Side-chain changes in a minibinder against a thioredoxin family protein

This site on a thioredoxin family protein from Roseobacteraceae posed a problem of mixed chemistry. Nonpolar proline, alanine, valine and methionine side chains lay among polar and charged ones, so a binder had to cover greasy surface without stranding groups that prefer water. The starting design, a 94-residue minibinder, met the site with its second and third helices.

Target sequence: MAWIGGGVVVLGGATLFGTRSVLAKVAERDLTRLGQGVPTVVQVHDPQCPTCNALQSQTRQALKGFGQDELQYLVADIKTQEGQSFAGRYGVPHVTLLLFDGEGNLVETLQGMRPAAELRPAFERLAK

Starting binder: SDDDDLAALVRILRSILREFARRDGIDDEREIDRTAEVLADYMRENGEASPSPAAAASEEDLRRYRRVGALFYKEFKSIYRRRKRRASAASSSS

Predicted starting complex, target first:
């Protein structure tokens, strides 16, 4: 009975991998990370909207090649109180990208579906 | 090839979106093209495109393309009209 540590370690390992996936999704939705020194793309997003999911895919594709310390991506999920309040603060609907400098100033609003090739130059300008 | 398949899908979806836009009096070809490109990528990524759209699409495929296209068009129209309202308000306030 004193040697149950082996089973706990195995459970801890599986929990750790699941926790990393959850923490990554939680960090992406933590809007307090805005204005902390890293330029940020915030997607105002409805996860049940196909056009939002399509824009998110294009956005993630355009973000390839940027480190998280160069250009941050956050999600304002309008199905949550926090995300809805954020979207209301800036007066924008879903299917919108808000581009913030590292100080948290809004510098550009991109509304609607846009392919990654169109987004990439805007992200490059933002990350400078 | 994959590039030919993507181009064929974009052409089909552009035609569908253009028809929806025409019914609403929207003739913004740039926005239609943007939406078609994004929709095509979405459909391929989610396994909703036929395996070879460059080949003749089945009636079932075309019905599916129209169904998903209608969902994308509904959001396109909503965003398009909101953008026009904001542009009008900005012009009026100057």
């Amino acid at each position: 009975m004193a040697w149950i540590g082996g089973g706990v370690v195995v459970l801890g390992g599986a929990t750790l991998f699941g926790t990393r996936s959850v923490l990554a999704k939680v960090a992406e939705r933590d809007l307090t990370r805005l204005g902390q020194g890293v330029p940020t793309v915030v997607q105002v997003h409805d996860p049940q909207c196909p056009t939002c999911n399509a824009l998110q895919s294009q956005t993630r594709q355009a973000l390839k090649g940027f480190g998280q310390d160069e250009l941050q991506y956050l999600v304002a999920d309008i199905k949550t109180q926090e995300g809805q309040s954020f979207a209301g603060r800036y007066g924008v609907p879903h299917v919108t990208l808000l581009l913030f400098d590292g100080e948290g100033n809004l510098v550009e609003t991109l509304q609607g579906m846009r392919p990654a090739a169109e987004l990439r130059p805007a992200f490059e300008r933002l990350a400078k | 090839s994959d590039d030919d398949d993507l181009a064929a899908l974009v052409r089909i979806l552009r035609s569908i979106l253009r028809e929806f836009a025409r019914r609403d009096g929207i003739d913004d070809e740039r926005e239609i093209d943007r939406t078609a490109e994004v929709l095509a990528d979405y459909m391929r990524e989610n396994g909703e495109a036929s395996p070879s759209p460059a080949a003749a699409a089945s009636e079932e495929d075309l019905r599916r393309y129209r169904r998903v296209g209608a969902l994308f068009y509904k959001e396109f129209k909503s965003i398009y009209r909101r953008r026009k309202r904001r542009a009008s308000a900005a012009s009026s306030s100057s």

All structures and binding outcomes described here were computed, not measured. Every change was made in the binder, and each trial was compared with the reference, the best design up to that point.

Trial 1. E75D+I79S altered two residues of helix 3. Glu75 had touched the target's Cys49, Thr51 and His94, hydrogen bonding to the last, while Ile79 had rested against Val95, Gln111 and Gly112. In this variant, predicted recognition of the target was poorer, and no reliable bound arrangement emerged. The shorter side chains may have fallen short of their partners, and serine also gave up nonpolar surface.

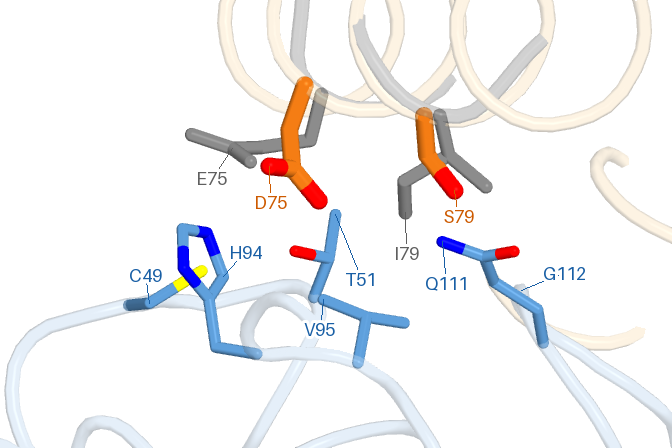
E75D+I79S overlaid on the reference pose, with old side chains gray, new ones orange and target residues, including Thr51, His94 and Gln111, blue. These views use one predicted model apiece and draw its polar contacts as dashes; only those that persist from model to model count as bonds in the text.

Trial 2. R30H+R83L replaced Arg30 of helix 2, which had formed a salt bridge with target Glu118, and Arg83 of helix 3, which had hydrogen bonded to the target's Gln111 backbone near Arg114. With these changes present, modelled binding appeared greatly diminished. The binder could not be placed with confidence. Losing the polar links may have outweighed any relief of repulsion from Arg114.

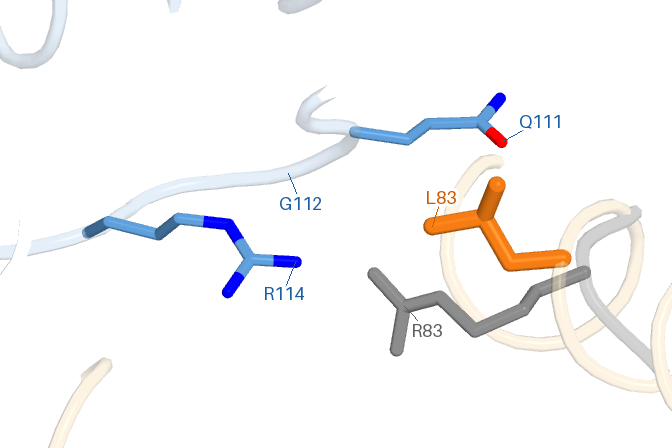
R83L overlaid on the reference pose beside target Gln111, Gly112 and Arg114.

Trial 3. E37Y+D41A changed helix 2, where Glu37 had grazed target Pro115 and Asp41 had hydrogen bonded to target Gln58. The variant looked like a better predicted binder and became the reference. Tyr37 lay against Pro115, while Ala41 hardly reached Gln58. Aromatic rings pair well with proline, and alanine favors a helix more than aspartate does, so either change could have helped.

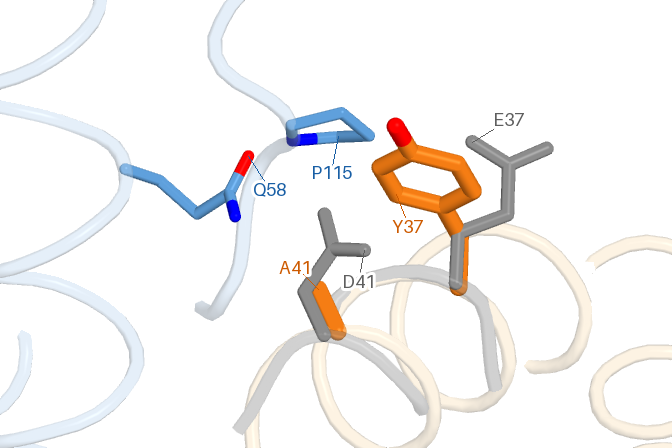
E37Y+D41A with target Gln58 and Pro115.

Trial 4. R30E+R81E reversed two charges. Arg30 by now only brushed target Glu118, and Arg81 in helix 3 had no lasting target contact. Computed recognition was about the same, and the reference stayed. Neither new glutamate engaged the target, and binder Glu75 stopped packing against His94. Apparently neither arginine was essential.

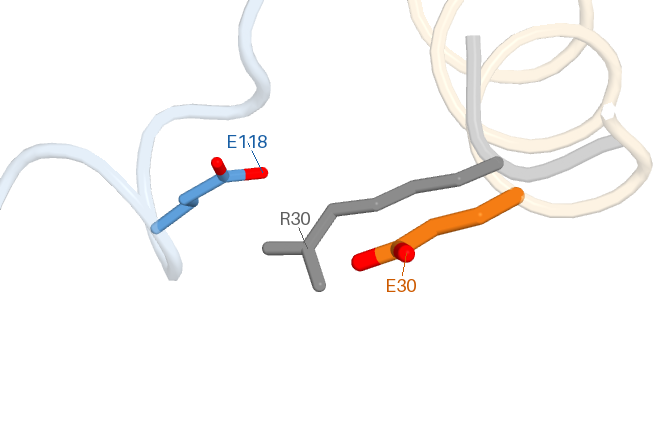
R30E with target Glu118.

Trial 5. Y37W+E75Y enlarged Tyr37, which had lain on target Pro115, and Glu75, which had met target Thr51, His94 and Val95. In their presence, predicted binding appeared sharply diminished, with no trustworthy placement of the binder. A rigid ring may have fitted badly where flexible glutamate had been, though the tryptophan could also have contributed.

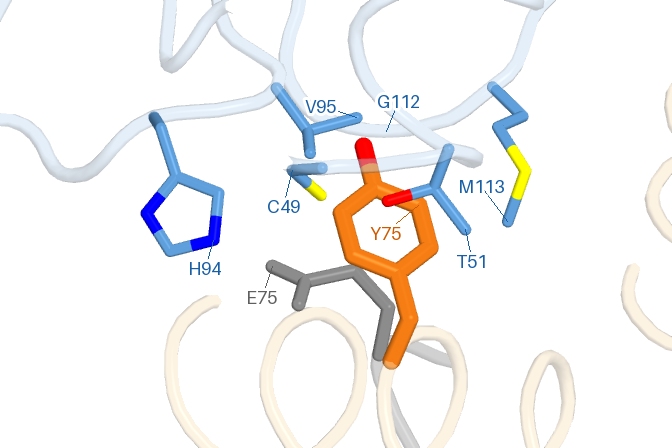
E75Y overlaid on the reference pose near target Thr51, His94 and Val95.

Trial 6. V38S+E75V exchanged the same glutamate along with Val38 of helix 2, which had nestled among the target's Ala54, Gln58, Met113, Arg114 and Pro115. The variant looked like a far worse binder than the reference in the prediction, and its position was uncertain. Serine probably covered this largely nonpolar patch poorly, while valine at 75 could not keep the hydrogen bond to His94.

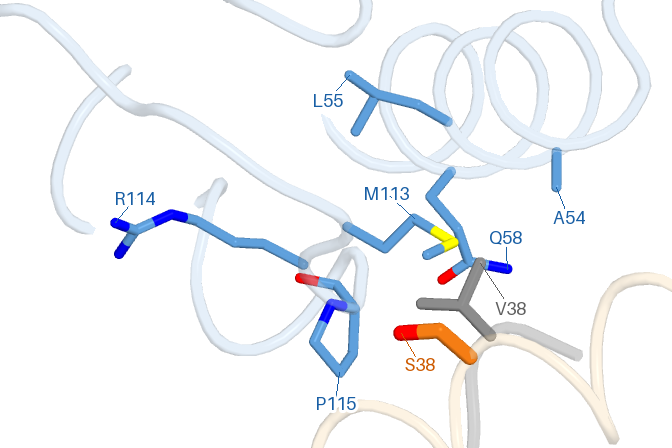
V38S overlaid on the reference pose among target Ala54, Gln58, Met113 and Pro115.

Trial 7. E31S+V38A trimmed Val38 in that patch and replaced Glu31, a helix 2 residue without a steady target partner. Predicted recognition was much poorer, and no dependable complex resulted. Alanine is nonpolar but small, which suggested that position 38 needed valine's volume, although an effect of Ser31 on the helix was not excluded.

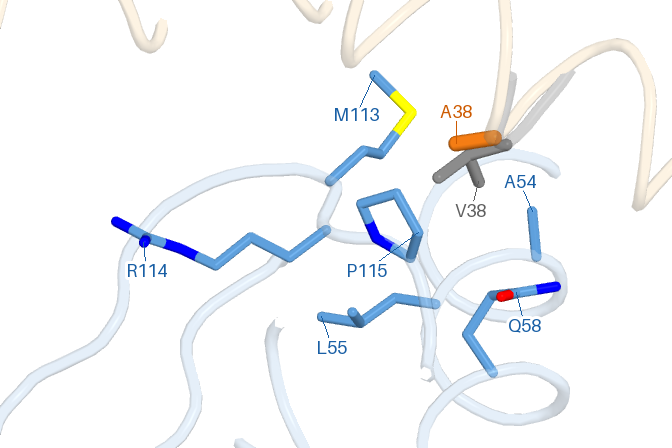
V38A overlaid on the reference pose among target Ala54, Gln58, Met113 and Pro115.

Trial 8. E45Y+R86K changed two hydrogen-bonding residues: Glu45 in helix 2 had paired with target Ser57, and Arg86 in helix 3 with target Gln111. With this pair, computed binding appeared greatly weakened, and the new contacts could not be assigned. Tyrosine and lysine can both form hydrogen bonds, but perhaps not with the reach and geometry needed here.

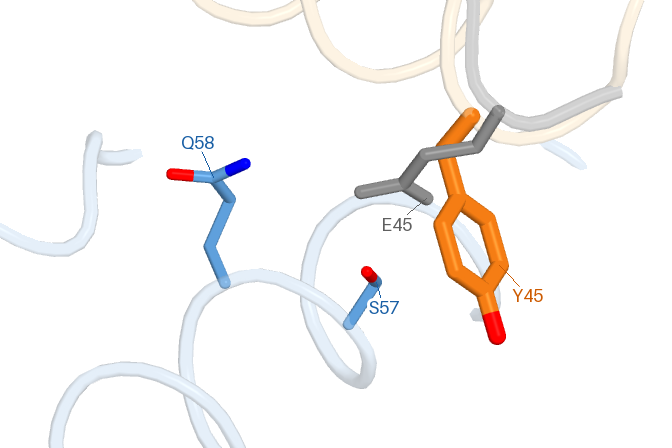
E45Y overlaid on the reference pose beside target Ser57 and Gln58.

Trial 9. Y37L+E75F replaced the tyrosine on target Pro115 and the glutamate beside target Thr51, His94 and Val95. The variant was predicted to be a far worse binder than the reference and found no convincing pose. As in trial 5, an aromatic ring at 75 was a plausible cause, but again position 37 had changed too.

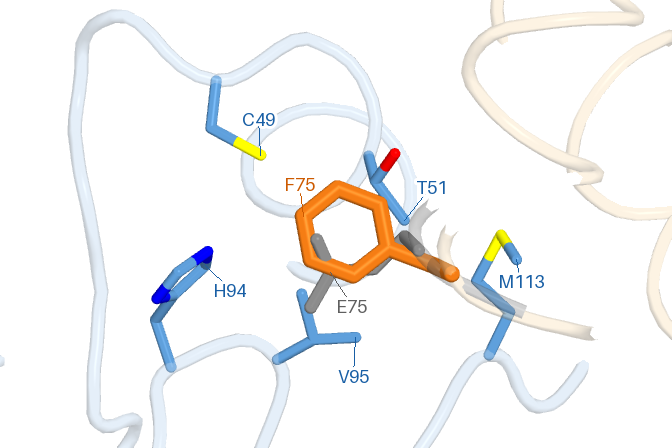
E75F with target Thr51, His94, Val95 and Met113.

Trial 10. G47D+F76L altered Gly47 in a loop and Phe76 in helix 3, neither in steady contact with the target. Modelled recognition was better, and both changes were carried forward. The new residues also stayed off the target. Binder Glu75 shifted its packing from His94 to Met113, and binder Arg83 lost both its bond to Gln111 and its closeness to the like-charged Arg114. Direct contacts did not explain the gain, though the helices may have settled differently.

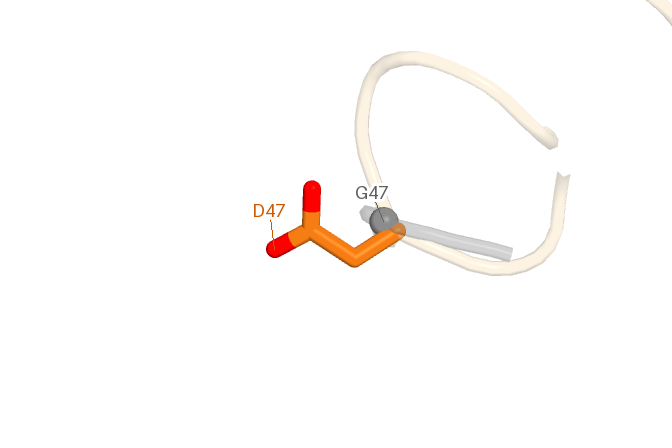
G47D, with no target residue near enough to draw.

Trial 11. Y37R+I79Y replaced Tyr37, still on target Pro115, and Ile79, which had leaned on target Gln111 and Gly112. In their presence, expected binding appeared severely diminished, leaving the bound geometry unresolved. Tyrosine may have been too bulky against the target's backbone at Gly112, and arginine brought positive charge toward the region of Arg114.

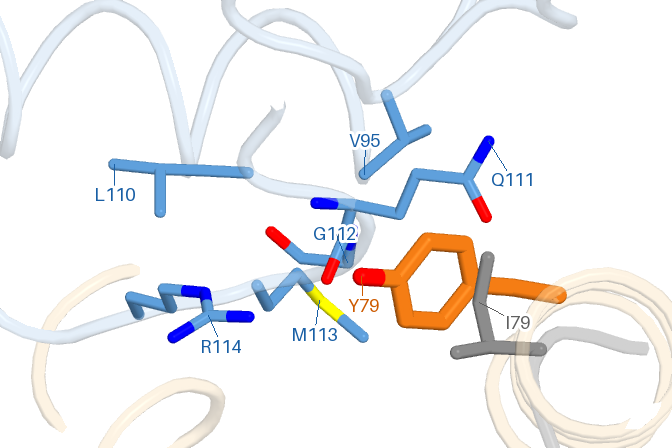
I79Y overlaid on the reference pose near target Val95, Gln111 and Gly112.

Trial 12. S15R+Y37E changed Ser15 of helix 1, which had no regular target contact, and returned the tyrosine on target Pro115 to glutamate. The variant looked like a better binder in the model and became the reference. Glu37 also packed against Pro115, so that contact did not require a ring, while Arg15 stayed off the interface. Longer-range charge effects or a steadier helix 1 might have accounted for the gain.

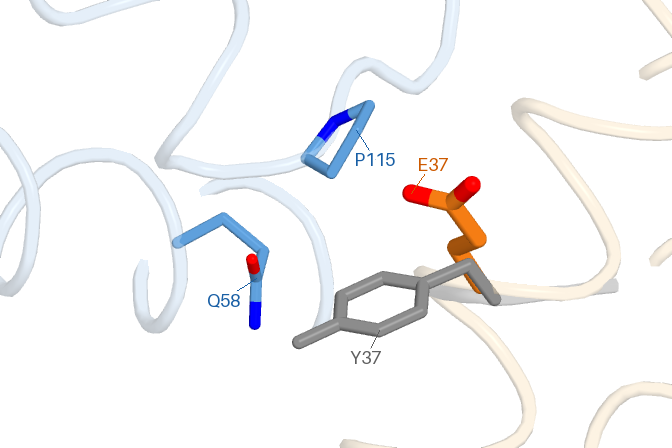
Y37E with target Gln58 and Pro115.

Trial 13. E75R+R82I altered helix 3. Glu75 had touched the target's Thr51, Val95 and Met113, and Arg82 had lain on target Pro93 while hydrogen bonding to the Gly91 backbone. Predicted recognition was far poorer, with no credible docked structure. A longer, oppositely charged residue may not have fitted at 75, and isoleucine lacked arginine's reach and hydrogen-bond donors.

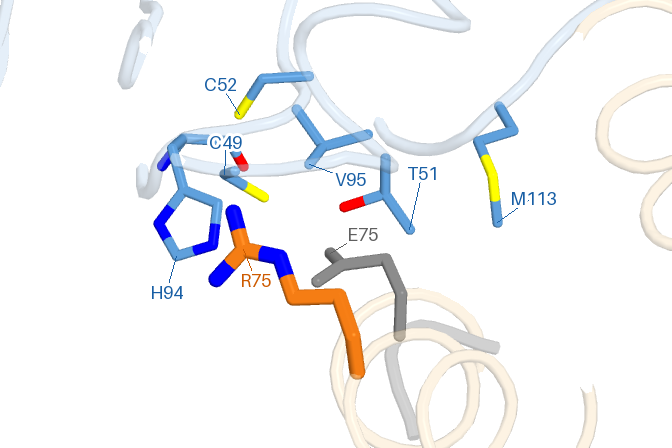
E75R overlaid on the reference pose near target Thr51, Val95 and Met113.

Trial 14. F20W+I79V enlarged Phe20 in helix 1, which had no steady target partner, and shortened Ile79, which had rested on target Gln111 and Gly112. With these changes, computed binding appeared enhanced, and the variant became the reference. Trp20 stayed off the target, and Val79 only skimmed the two residues. The contacts offered no clear reason, but packing within the binder may have improved.

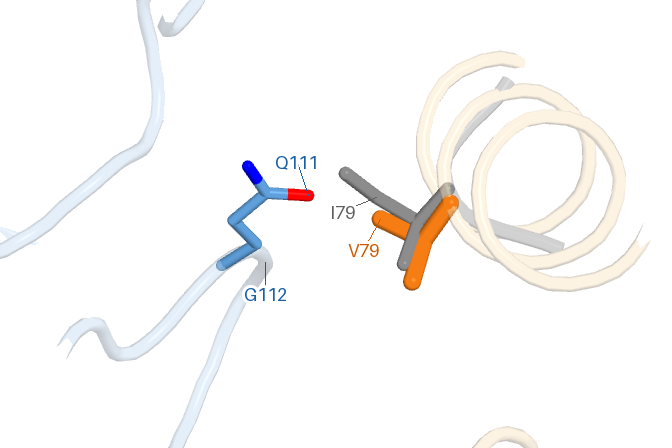
I79V with target Gln111 and Gly112.

Trial 15. T35R+E37R put two arginines into helix 2, where Thr35 had touched target Met113 and Glu37 had touched target Pro115. The variant looked like a much worse predicted binder than the reference, and its interface was undefined. Crowding at Met113 or repulsion from the neighboring Arg114 could have been responsible.

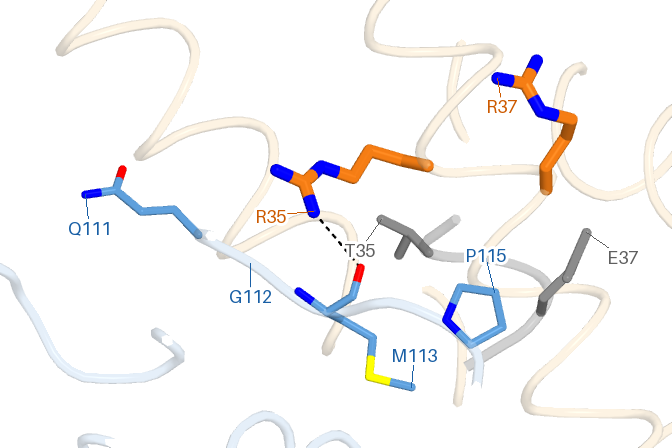
T35R+E37R with target Gln111, Gly112, Met113 and Pro115.

Trial 16. R34Q+F72R changed both contact helices. Arg34 had lain along the target's Arg114 and Pro115 and formed a salt bridge with Glu118, while Phe72 had covered target Thr51, Ala54 and Met113. Modelled recognition was far poorer, and the binder had no well-defined position. Glutamine could not keep the salt bridge, and burying a charge in place of phenylalanine was probably costly.

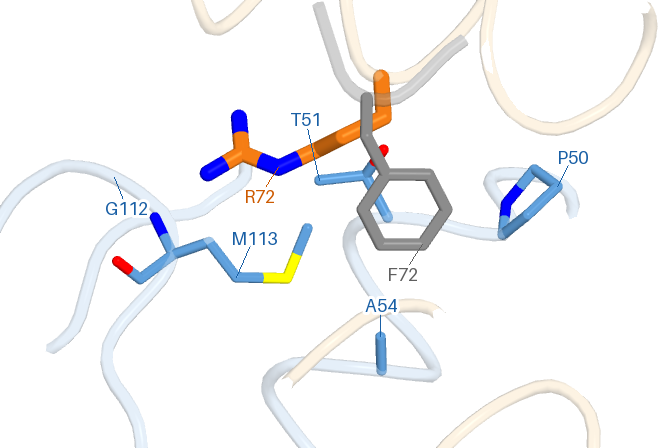
F72R with target Pro50, Thr51, Ala54 and Met113.

Trial 17. Y42T+R82I replaced Tyr42 of helix 2, which had covered target Pro50 and Ala54, and Arg82, which lay on target Pro93 and now hydrogen bonded to Gln111. In their presence, predicted binding appeared diminished. Thr42 just grazed Ala54, and Ile82 scarcely reached Pro93 and Gln111. Both seemed too short to span the gap.

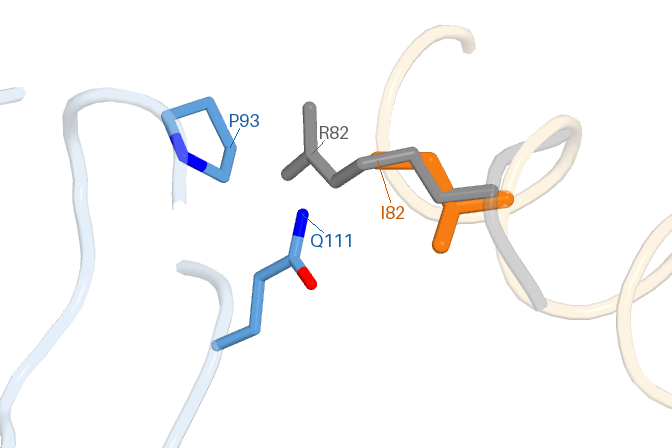
R82I with target Pro93 and Gln111.

Trial 18. V38M+E75F enlarged Val38, seated between target Ala54 and the Met113 loop, and Glu75, which had met target Thr51, Val95 and Met113. The variant looked like a far worse binder than the reference in the computation and could not be reliably positioned. Either side chain may have overfilled a closely packed space.

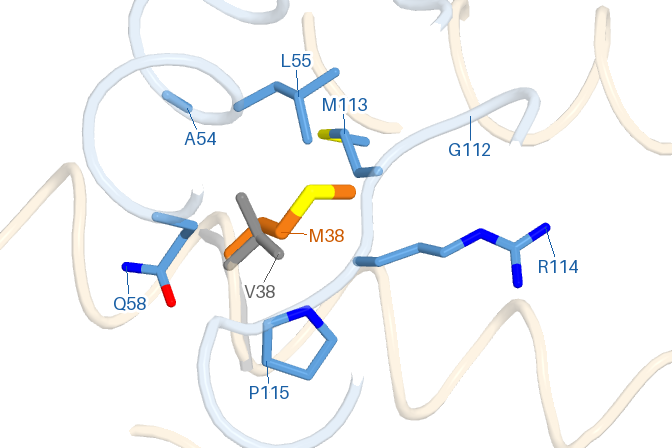
V38M overlaid on the reference pose among target Ala54, Gln58, Met113 and Pro115.

Trial 19. E75N+R82Y put neutral residues in place of that glutamate and of the arginine touching target Pro93 and Gln111. Predicted recognition was poorer. Tyr82 hydrogen bonded to the target's Gly91 backbone and met Val92, Pro93 and Gln111, while Asn75 kept Thr51 and Val95 but lost Met113. Elsewhere, binder Thr35 left Met113 and binder Leu71 left Pro50. These scattered losses probably outweighed the added contacts at 82.

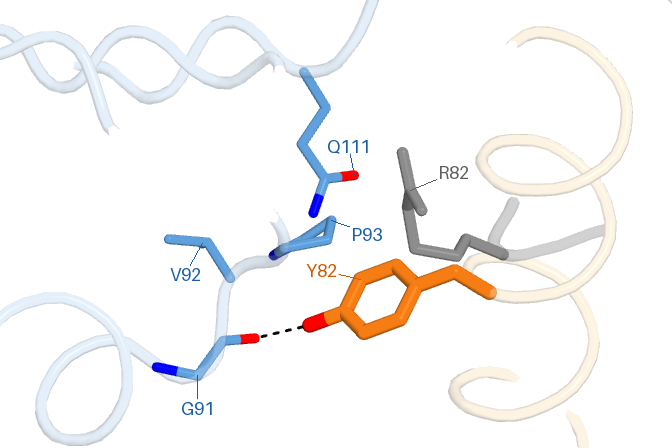
R82Y with target Gly91, Val92, Pro93 and Gln111.

The best design overall came from trial 14 and was predicted to bind far better than the start, with a confidently modelled interface. It carried S15R+F20W+D41A+G47D+F76L+I79V, position 37 having returned to glutamate.

Final binder: SDDDDLAALVRILRRILREWARRDGIDDEREIDRTAEVLAAYMRENDEASPSPAAAASEEDLRRYRRVGALFYKELKSVYRRRKRRASAASSSS

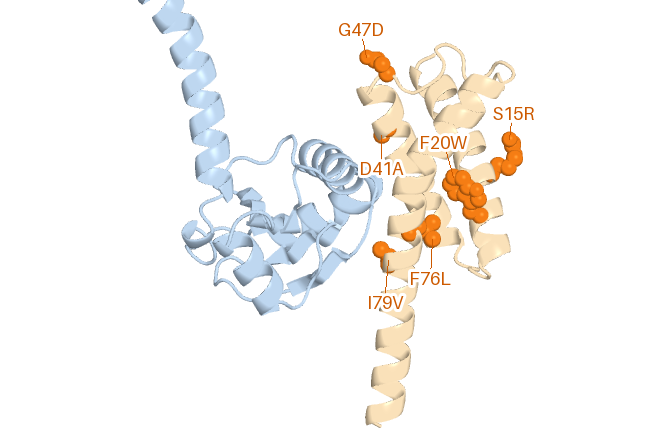
The final complex, with the target pale blue, the binder pale orange and side chains that differ from the start as orange spheres.

Against this target, the predictions favored a nonpolar center on the binder: valine at 38 and phenylalanine at 72 against target Ala54 and Met113, flanked by a compact Thr35 on Met113 and by Tyr42 and Leu71 on Pro50. At 75 they favored glutamate, since every variant with a shorter, aromatic or positive residue there fared worse. Around this center they favored long polar side chains, with binder Arg34 reaching target Glu118, Glu37 lying on Pro115, Glu45 bonding to Ser57, and Arg82 spanning Pro93 and Gln111.

The predictions disfavored variants that resized Val38, shortened Tyr42 and Arg82, put serine or tyrosine at 79, or brought arginine into 35, 37 or 72. Because changes came in pairs, each of these preferences remained an inference. The retained changes all ended up touching the target lightly or not at all, so the favored approach was to preserve the central contacts and adjust the rim and the scaffold behind them.